The target is GspS family T2SS pilot lipoprotein variant EptO from Escherichia coli.

Target sequence: STVPPSEQLEKMASIVSATRYLKMRCNRSDLPDEQSILNVANRIAIGKGWQSLTQEDIRKHSDDIYVRLTRDSTPEYIKCREFNRRLVPFIGELLARGRG

Starting nanobody, numbered sequentially along the chain: QVQLQESGGGLVQAGGSLRLSCAASGGSVSDYDMAWFRQAPGKAREFAAGIYAVSGSTDYEDSVKGRFTISRDNAKNTMYLQMNSLKPEDTAVYYCAAKSILRLFGLGDEDEYQYWGKGTQVTVSS

The predicted pose of the binder on its target:
């Protein structure tokens, strides 16, 4: 079945937000800036046929998610471990495209 | 660690309505992505409805869309499933479930849910 627009937004915004968390809180200084993260997320969304998402919508929602990630009481090392594990495919795409 | 308890199940005639409740303790419903899953006799458990912690956006399985409404009341620390226009195929045990927002991606993957209620039976007679 097709993925509804709200689910598309939630998925892409959460990927962006967690990647920003890795860069800012988990010593992943090798990750590129927020605009590069958004560009790659948008390209992946387009590749999935999710062409109605705008980068601005993704950015705004990712900001909301980011605040909640920082306020979550789970120990930081656990957050970092989980995000590193879950985002392997996205980080791979992000770093491959950033070499160019 | 959040603990979940369903209530509100029962026997109802086709076309009728029920409201299921999922009371949470040990954590706030506003901190979790939450969902209702259901398991009909002899079938695999399936996603019915879910609500994201951060956005409050909802998602529904196609067969219940337009008939079921998921919501939550943060003051009562309770999630609800309003079920209207019930059909015999809605007969199932309904489970509420919660997952940390750290468990990224969609509402429909039951393997991502960390906390589960015991389930409440809904029976829709024809």
């Amino acid at each position: 079945s097709t993925v509804p627009p709200s689910e598309q937004l939630e998925k892409m915004a959460s990927i962006v937000s967690a990647t920003r968390y890795l860069k800012m809180r988990c010593n992943r200084s090798d990750l590129p800036d927020e605009q590069s993260i958004l560009n790659v997320a948008n390209r992946i969304a387009i590749g999935k046929g999710w062409q109605s998402l705008t980068q601005e919508d993704i950015r705004k929602h990712s900001d909301d998610i980011y605040v909640r990630l920082t306020r979550d009481s789970t120990p930081e090392y656990i957050k970092c471990r989980e995000f590193n594990r879950r985002l392997v495919p996205f980080i791979g795409e992000l770093l491959a495209r950033g070499r160019g | 660690q959040v603990q979940l308890q369903e209530s509100g199940g029962g026997l109802v005639q086709a076309g009728g309505s029920l409201r299921l409740s999922c009371a949470a303790s040990g954590g706030s419903v506003s901190d979790y992505d939450m969902a209702w899953f259901r398991q009909a006799p002899g079938k695999a458990r399936e996603f019915a409805a879910g609500i994201y912690a951060v956005s409050g956006s909802t998602d529904y399985e196609d067969s219940v869309k337009g008939r079921f409404t998921i919501s939550r009341d943060n003051a009562k620390n309770t999630m609800y499933l309003q079920m209207n226009s019930l059909k015999p195929e809605d007969t199932a045990v309904y489970y509420c479930a919660a997952k940390s927002i750290l468990r990224l991606f969609g509402l429909g993957d039951e393997d991502e849910y960390q906390y589960w209620g015991k389930g409440t039976q809904v029976t829709v007679s024809s």

Every structure here is a computed model, and every verdict on binding comes from a predicted score for the interface, not from a measurement.

## Candidate 1: positions 105 and 106

The swaps are p.Phe105Met and p.Gly106Pro, in the binder's third binding loop (CDR3). The candidate scores about level with the working design, which stays as it is. Phe105 rests against target Lys11, Ile15 and Arg86; Met105 keeps only a slight touch on Arg86. Position 106 grazes Glu7 before and after. Arg103 gains a backbone hydrogen bond to Arg86, which may offset part of the lost aromatic contact.

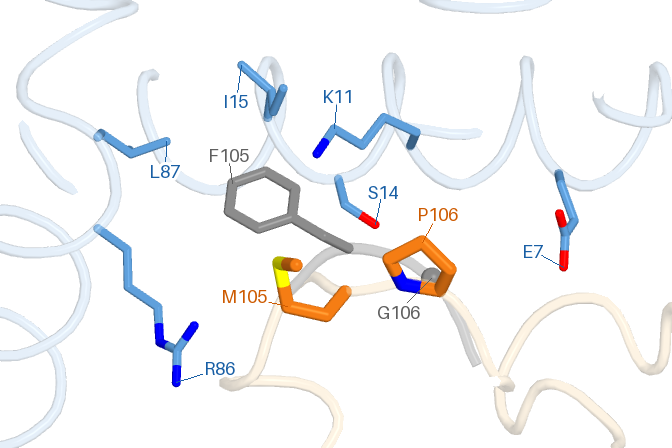
p.Phe105Met and p.Gly106Pro with target residues Lys11, Ile15 and Arg86; old side chains are gray, new ones orange and the target's blue. Dashes in these pictures mark polar contacts in a single prediction; the text follows the consensus of the predictions, so the two can differ.

## Candidate 2: positions 52 and 54

Two swaps in the second loop (CDR2), p.Tyr52His and p.Val54Gln, come together. The predicted effect is strongly negative, and the working design stands. In it, Tyr52 lies against target Glu10, while Val54 sits among Asp64, Ile65 and Arg68. The new model has no reliable placement, so its contacts cannot be read. A likely factor is the loss of Tyr's larger ring and Val's greasy surface, though the pair cannot be separated.

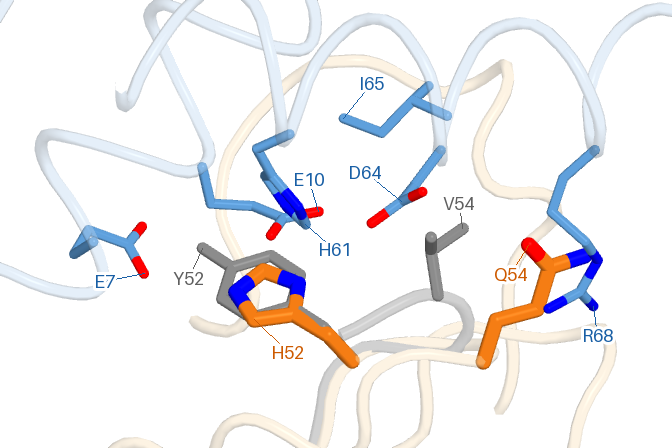
p.Tyr52His and p.Val54Gln, laid onto the earlier design's pose, near target residues Glu10, Asp64, Ile65 and Arg68.

## Candidate 3: positions 57 and 101

Here p.Ser57Pro in CDR2 joins p.Ile101Val in CDR3. The candidate scores far below the working design, which is kept. Ser57 only grazes target Ser6, but Ile101 packs against Arg68 and Leu69. No trustworthy pose shows what replaces those contacts. Val is slightly smaller than Ile, and Pro stiffens the backbone; either could contribute, and nothing here tells them apart.

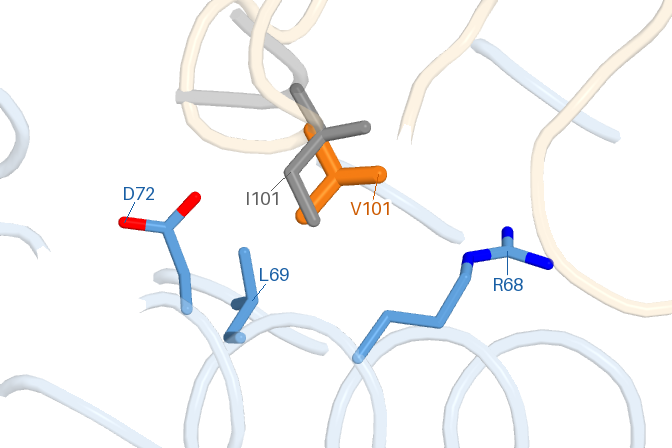
p.Ile101Val beside target residues Arg68, Leu69 and Asp72.

## Candidate 4: positions 100 and 102

Both swaps, p.Ser100Asp and p.Leu102His, fall in CDR3. The predicted effect is close to nil, so the working design does not change. The binder does settle differently, however. Leu102 lies against target Thr74, Lys79 and Phe83; His102 instead hydrogen-bonds to Glu7, contacts Glu10 and Lys11, and makes a backbone hydrogen bond to Ser14. Asp100 ends up near Glu7, and that pairing of like charges may cancel some of the gain.

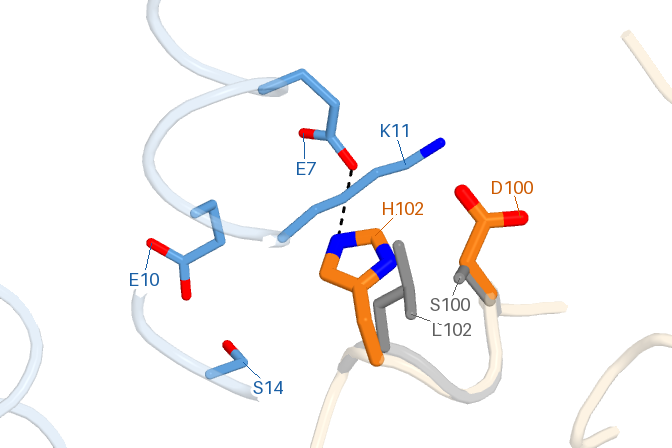
p.Ser100Asp and p.Leu102His in the new pose, with the old binder laid onto it, near target residues Glu7, Glu10, Lys11 and Ser14.

## Candidate 5: positions 53 and 55

In CDR2, p.Ala53Met is paired with p.Ser55Asn. The pair scores far below the working design, which carries on. Ala53 makes slight contact with target Arg68, and Ser55 hydrogen-bonds to Glu10. The candidate's own pose is too uncertain to interpret. Both new side chains are bulkier, so crowding is a reasonable suspicion, but not one the model demonstrates.

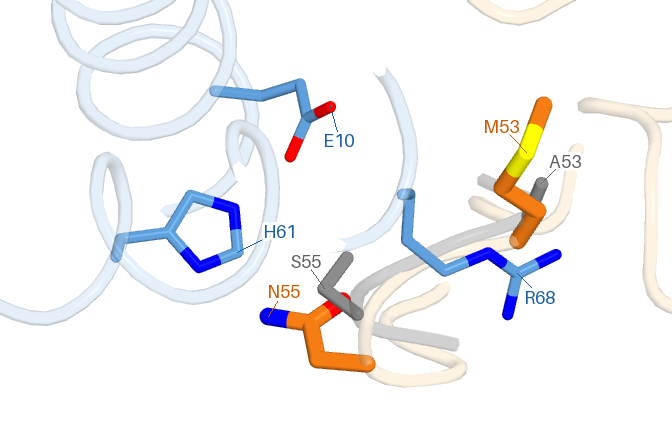
p.Ala53Met and p.Ser55Asn near target residues Glu10, His61 and Arg68.

## Candidate 6: positions 52 and 59

This candidate carries p.Tyr52Ile and p.Asp59Glu, both in CDR2. The predicted effect is strongly negative; the working design remains. Tyr52 lies against target Glu10, and Asp59 sits near Glu7, a pairing of like charges. Ile removes the aromatic ring and its hydroxyl, while Glu keeps the awkward negative charge on a longer side chain. With no dependable pose, the drop cannot be assigned to either swap.

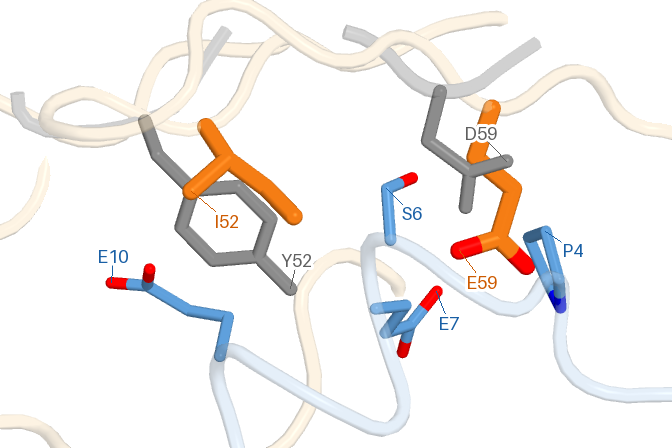
p.Tyr52Ile and p.Asp59Glu near target residues Pro4, Ser6, Glu7 and Glu10.

## Candidate 7: position 104

A single CDR3 swap, p.Leu104Arg, is made. It scores far below the working design, which stays. Leu104 nestles among target Ala18, Phe83, Arg86 and Leu87. Arg would bring a positive charge into this largely greasy spot, next to the target's own Arg86, which probably explains the drop. The model finds no convincing placement for it. Because the swap is alone, the loss belongs to this position.

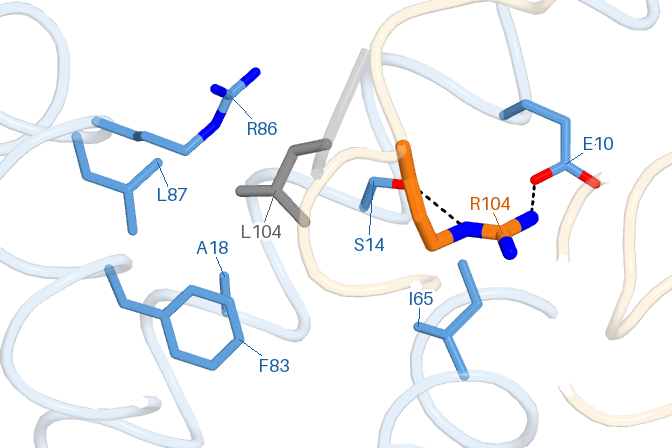
p.Leu104Arg near target residues Ala18, Phe83, Arg86 and Leu87.

## Candidate 8: positions 102 and 103

The CDR3 neighbors change together: p.Leu102Gln and p.Arg103Asp. The predicted effect is strongly negative, and the working design holds. Leu102 contacts target Thr74, Lys79 and Phe83. Arg103 lies along Arg86 despite their like charges, so Asp might look like an improvement on paper. The prediction disagrees, and without a credible pose the contacts do not say why.

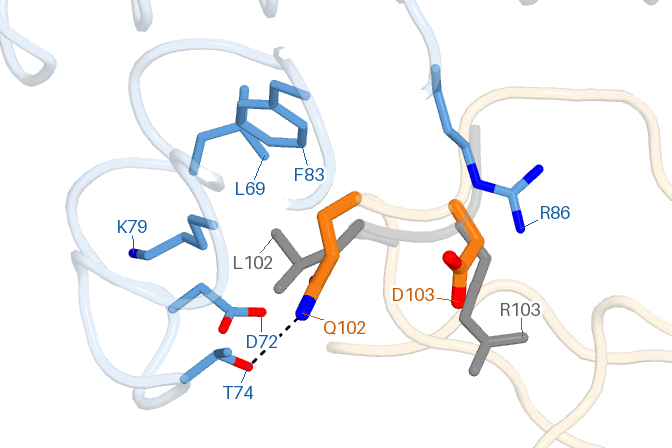
p.Leu102Gln and p.Arg103Asp near target residues Thr74, Lys79, Phe83 and Arg86.

## Candidate 9: positions 52 and 54

The CDR2 swaps are p.Tyr52Asp and p.Val54Ala. This candidate scores far below the working design, which is retained. Tyr52 rests on target Glu10, and Val54 touches Asp64, Ile65 and Arg68. Asp would set a negative charge beside Glu10, and Ala offers less surface than Val. Both changes look unhelpful, but the pose is unresolved and their shares are unknown.

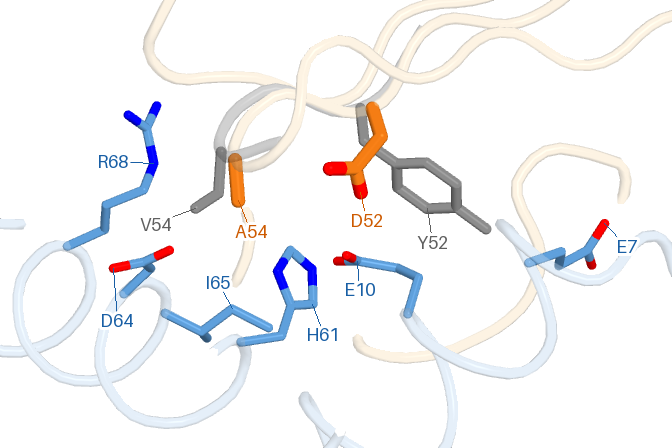
p.Tyr52Asp and p.Val54Ala near target residues Glu10, Asp64, Ile65 and Arg68.

## Candidate 10: position 102

One CDR3 swap is made, p.Leu102Thr. It scores above the working design and replaces it. Leu102 lies against target Thr74, Lys79 and Phe83; Thr102 keeps Lys79 and Phe83 but exchanges Thr74 for Asp72. Nearby, Ser100 gains a hydrogen bond to Asp72. The smaller, more polar Thr may suit this mixed edge of the site. As the only swap, it earns the credit.

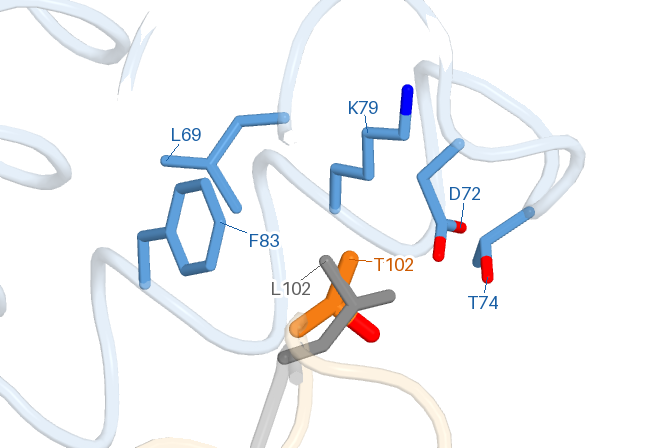
p.Leu102Thr near target residues Asp72, Thr74, Lys79 and Phe83.

## Candidate 11: positions 101 and 109

Two CDR3 swaps, p.Ile101Leu and p.Asp109Lys, are combined. The predicted effect is strongly negative, so the working design is unchanged. Ile101 touches target Arg68 and Leu69, whereas Leu101 keeps only Arg68. Position 109 has no steady contact in either version. Leu's different branching may fit less well, but one lost contact seems a thin explanation for so large a drop.

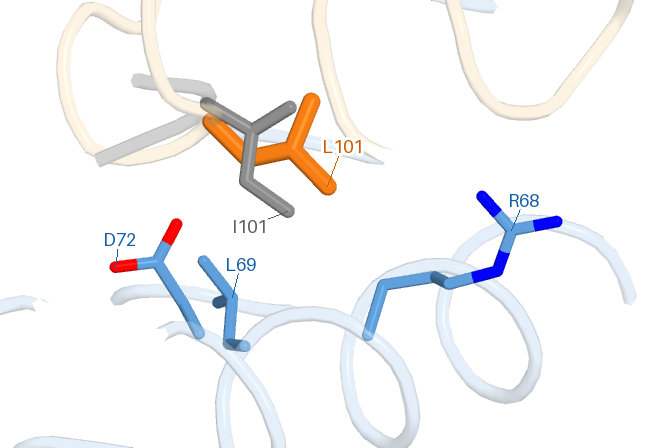
p.Ile101Leu near target residues Arg68, Leu69 and Asp72.

## Candidate 12: position 52

The lone swap is p.Tyr52Asn, in CDR2. It scores far below the working design, which stays in place. Tyr52 spreads against target Glu10; Asn is polar but much smaller and has no ring, so it probably cannot cover the same surface. The model offers no firm pose. With nothing else changed, the loss can be laid to position 52.

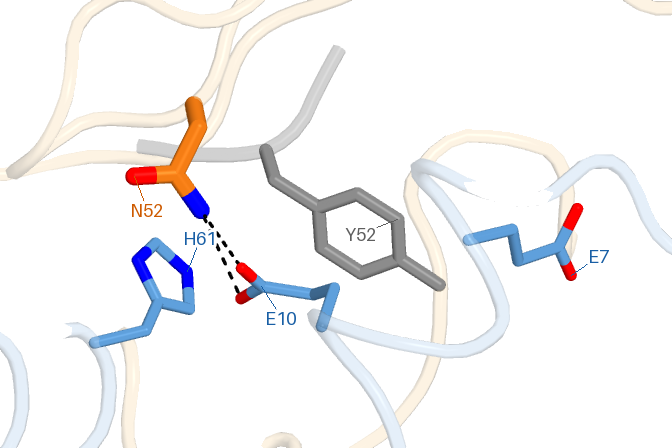
p.Tyr52Asn near target residues Glu7, Glu10 and His61.

## Candidate 13: positions 52 and 101

CDR2 takes p.Tyr52Phe while CDR3 takes p.Ile101Thr. The predicted effect is strongly negative, and the working design is kept. The binder shifts: Phe52 leaves target Glu10 for Thr74, Ile78 and Glu82, while position 101 leaves Arg68 and Leu69 for Arg86, which it also meets through a backbone hydrogen bond. Leu104 gains Ser14. Phe keeps the ring but lacks Tyr's hydroxyl, and Thr is less greasy than Ile; either loss may loosen the original pose.

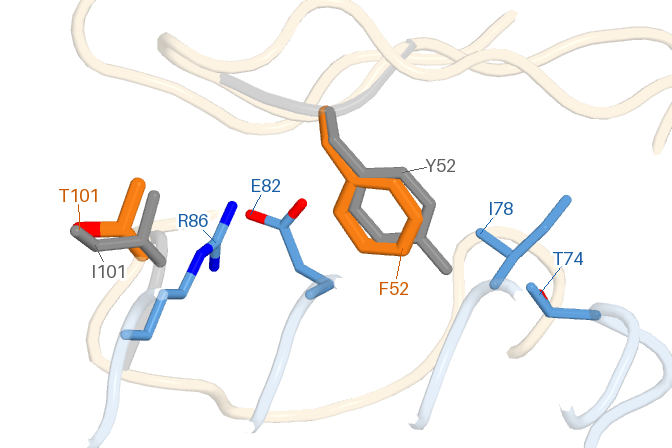
p.Tyr52Phe and p.Ile101Thr in the new pose, with the old binder laid onto it, near target residues Thr74, Ile78, Glu82 and Arg86.

## Candidate 14: positions 32 and 33

Both swaps are in the first loop (CDR1): p.Tyr32Leu and p.Asp33His. Together they score above the working design, and this candidate takes its place. Neither original residue has a steady target contact, and Leu32 has none either. His33 lightly touches target Glu10. Elsewhere, Ile101 adds Asp72, and Leu104 gains Ser14 but loses Arg86. Removing Asp's negative charge near Glu10 may help, though the two swaps are not tested apart.

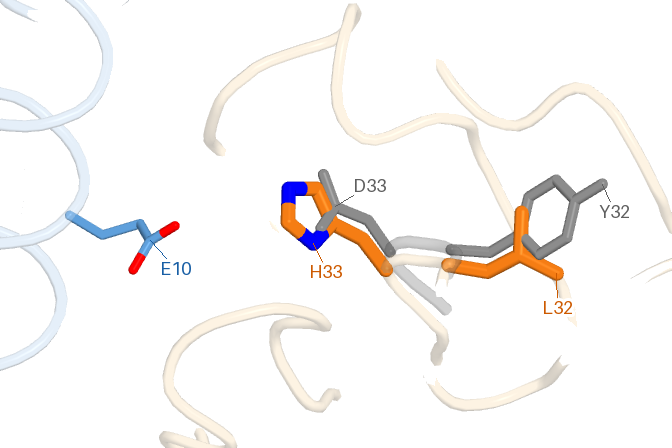
p.Tyr32Leu and p.Asp33His near target residue Glu10.

## Candidate 15: positions 101 and 103

The CDR3 swaps are p.Ile101Glu and p.Arg103Tyr. The candidate scores far below the working design, which continues. Ile101 lies against target Arg68, Leu69 and Asp72, and Arg103 sits near like-charged Arg86. Glu gives up a greasy surface and carries the same charge as Asp72, a plausible handicap. Tyr103 removes the clash of charges with Arg86, yet that does not rescue the pair, and no solid pose emerges.

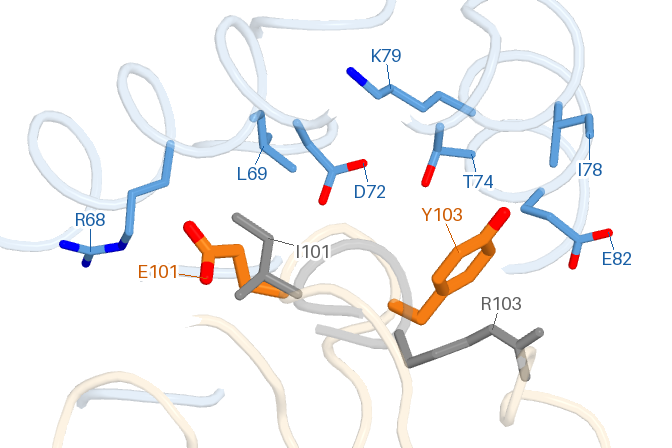
p.Ile101Glu and p.Arg103Tyr near target residues Arg68, Leu69 and Asp72.

## Candidate 16: positions 31 and 108

This pair joins p.Asp31Asn in CDR1 to p.Gly108Tyr in CDR3. It scores above the working design and succeeds it. Asp31's salt bridge with target Arg68 becomes a hydrogen bond from Asn31. Gly108 has no steady contact, but Tyr108 covers Pro4 and Glu7 and adds a backbone hydrogen bond to Glu7. His33 now packs on and hydrogen-bonds to Glu10. Tyr52 trades packing on Glu7 for Ser6, and the hydrogen bonds from Ser55 to Glu10 and Ser100 to Asp72 disappear. Tyr108's added surface probably helps, but the swaps are not separated.

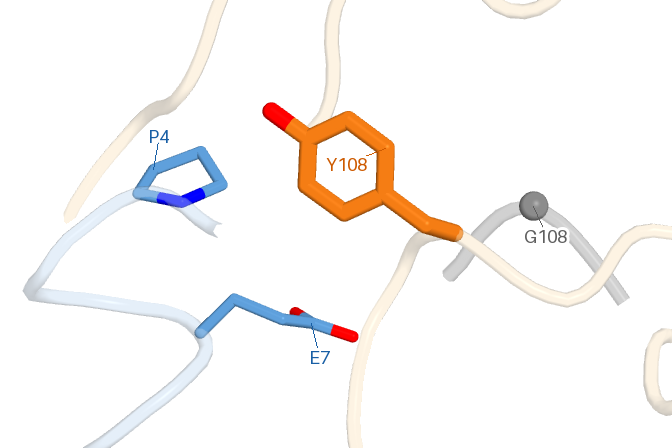
p.Gly108Tyr near target residues Pro4 and Glu7.

## Candidate 17: positions 33 and 108

The swaps are p.His33Tyr in CDR1 and p.Tyr108Arg in CDR3. The predicted effect is strongly negative; the working design stays. Tyr33 keeps the hydrogen bond to target Glu10 but not the packing. Arg108 has no steady contact, so Pro4 and Glu7 lose their aromatic cover. Tyr52 also loses its hydrogen bonds to Glu7, and Asp59 its packing on Pro4. Opposite charge alone evidently does not hold Arg108 to Glu7 in this model. Ser100's regained hydrogen bond to Asp72 does not make up the difference.

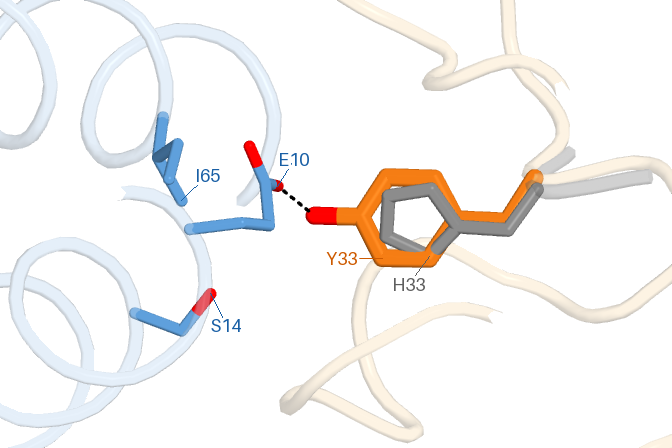
p.His33Tyr near target residues Glu10, Ser14 and Ile65.

## Candidate 18: positions 31 and 52

CDR1 takes p.Asn31Asp and CDR2 takes p.Tyr52His. The pair scores far below the working design, which is kept. Asp31 restores the salt bridge with target Arg68. His52 still packs on Ser6 and Glu10 and hydrogen-bonds to Glu7, but the bond to Glu7's backbone is gone, as is Tyr108's backbone hydrogen bond to Glu7. His is smaller than Tyr and may reach less well; the regained salt bridge does not compensate.

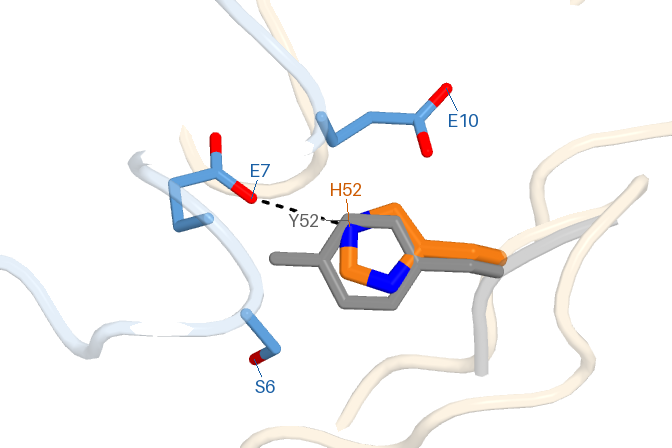
p.Tyr52His near target residues Ser6, Glu7 and Glu10.

## The final design

The best design is the one from candidate 16, with Asn31, Leu32, His33, Thr102 and Tyr108. It scores far above the starting nanobody, and its predicted interface is confident.

Final sequence: QVQLQESGGGLVQAGGSLRLSCAASGGSVSNLHMAWFRQAPGKAREFAAGIYAVSGSTDYEDSVKGRFTISRDNAKNTMYLQMNSLKPEDTAVYYCAAKSITRLFGLYDEDEYQYWGKGTQVTVSS

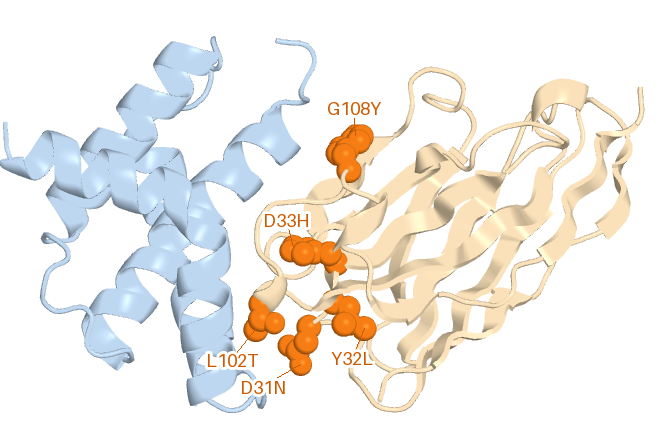
The whole final complex, with the target pale blue, the binder pale orange and the side chains that differ from the start as orange spheres.

## What this target wants from a binder

The predictions favor Tyr at position 52, set against target Ser6, Glu7 and Glu10. Asn fails there alone, and His, Ile, Asp and Phe all fail in company, so both the ring and the hydroxyl appear useful. Leu104 belongs in the greasy pocket of Ala18, Phe83 and Leu87; Arg there is to be avoided.

Keeping Ile101 on Arg68 and Leu69 looks wise, as does Val54 by Ile65, although every replacement at either position was tried alongside another swap. At 102, Thr beats Leu on its own, beside Asp72, Lys79 and Phe83. Position 105 seems more tolerant, since Met with Pro106 roughly holds level.

Near Glu7 and Glu10, the predictions favor His33 and a broad aromatic Tyr108, and give no support to Arg108. Asn31 serves well opposite Arg68, even though Asp makes the salt bridge. These three preferences rest on paired swaps, so they remain tentative. The broader lesson is to match shape and surface first: here, adding a charge or restoring a salt bridge never improves the predicted score by itself.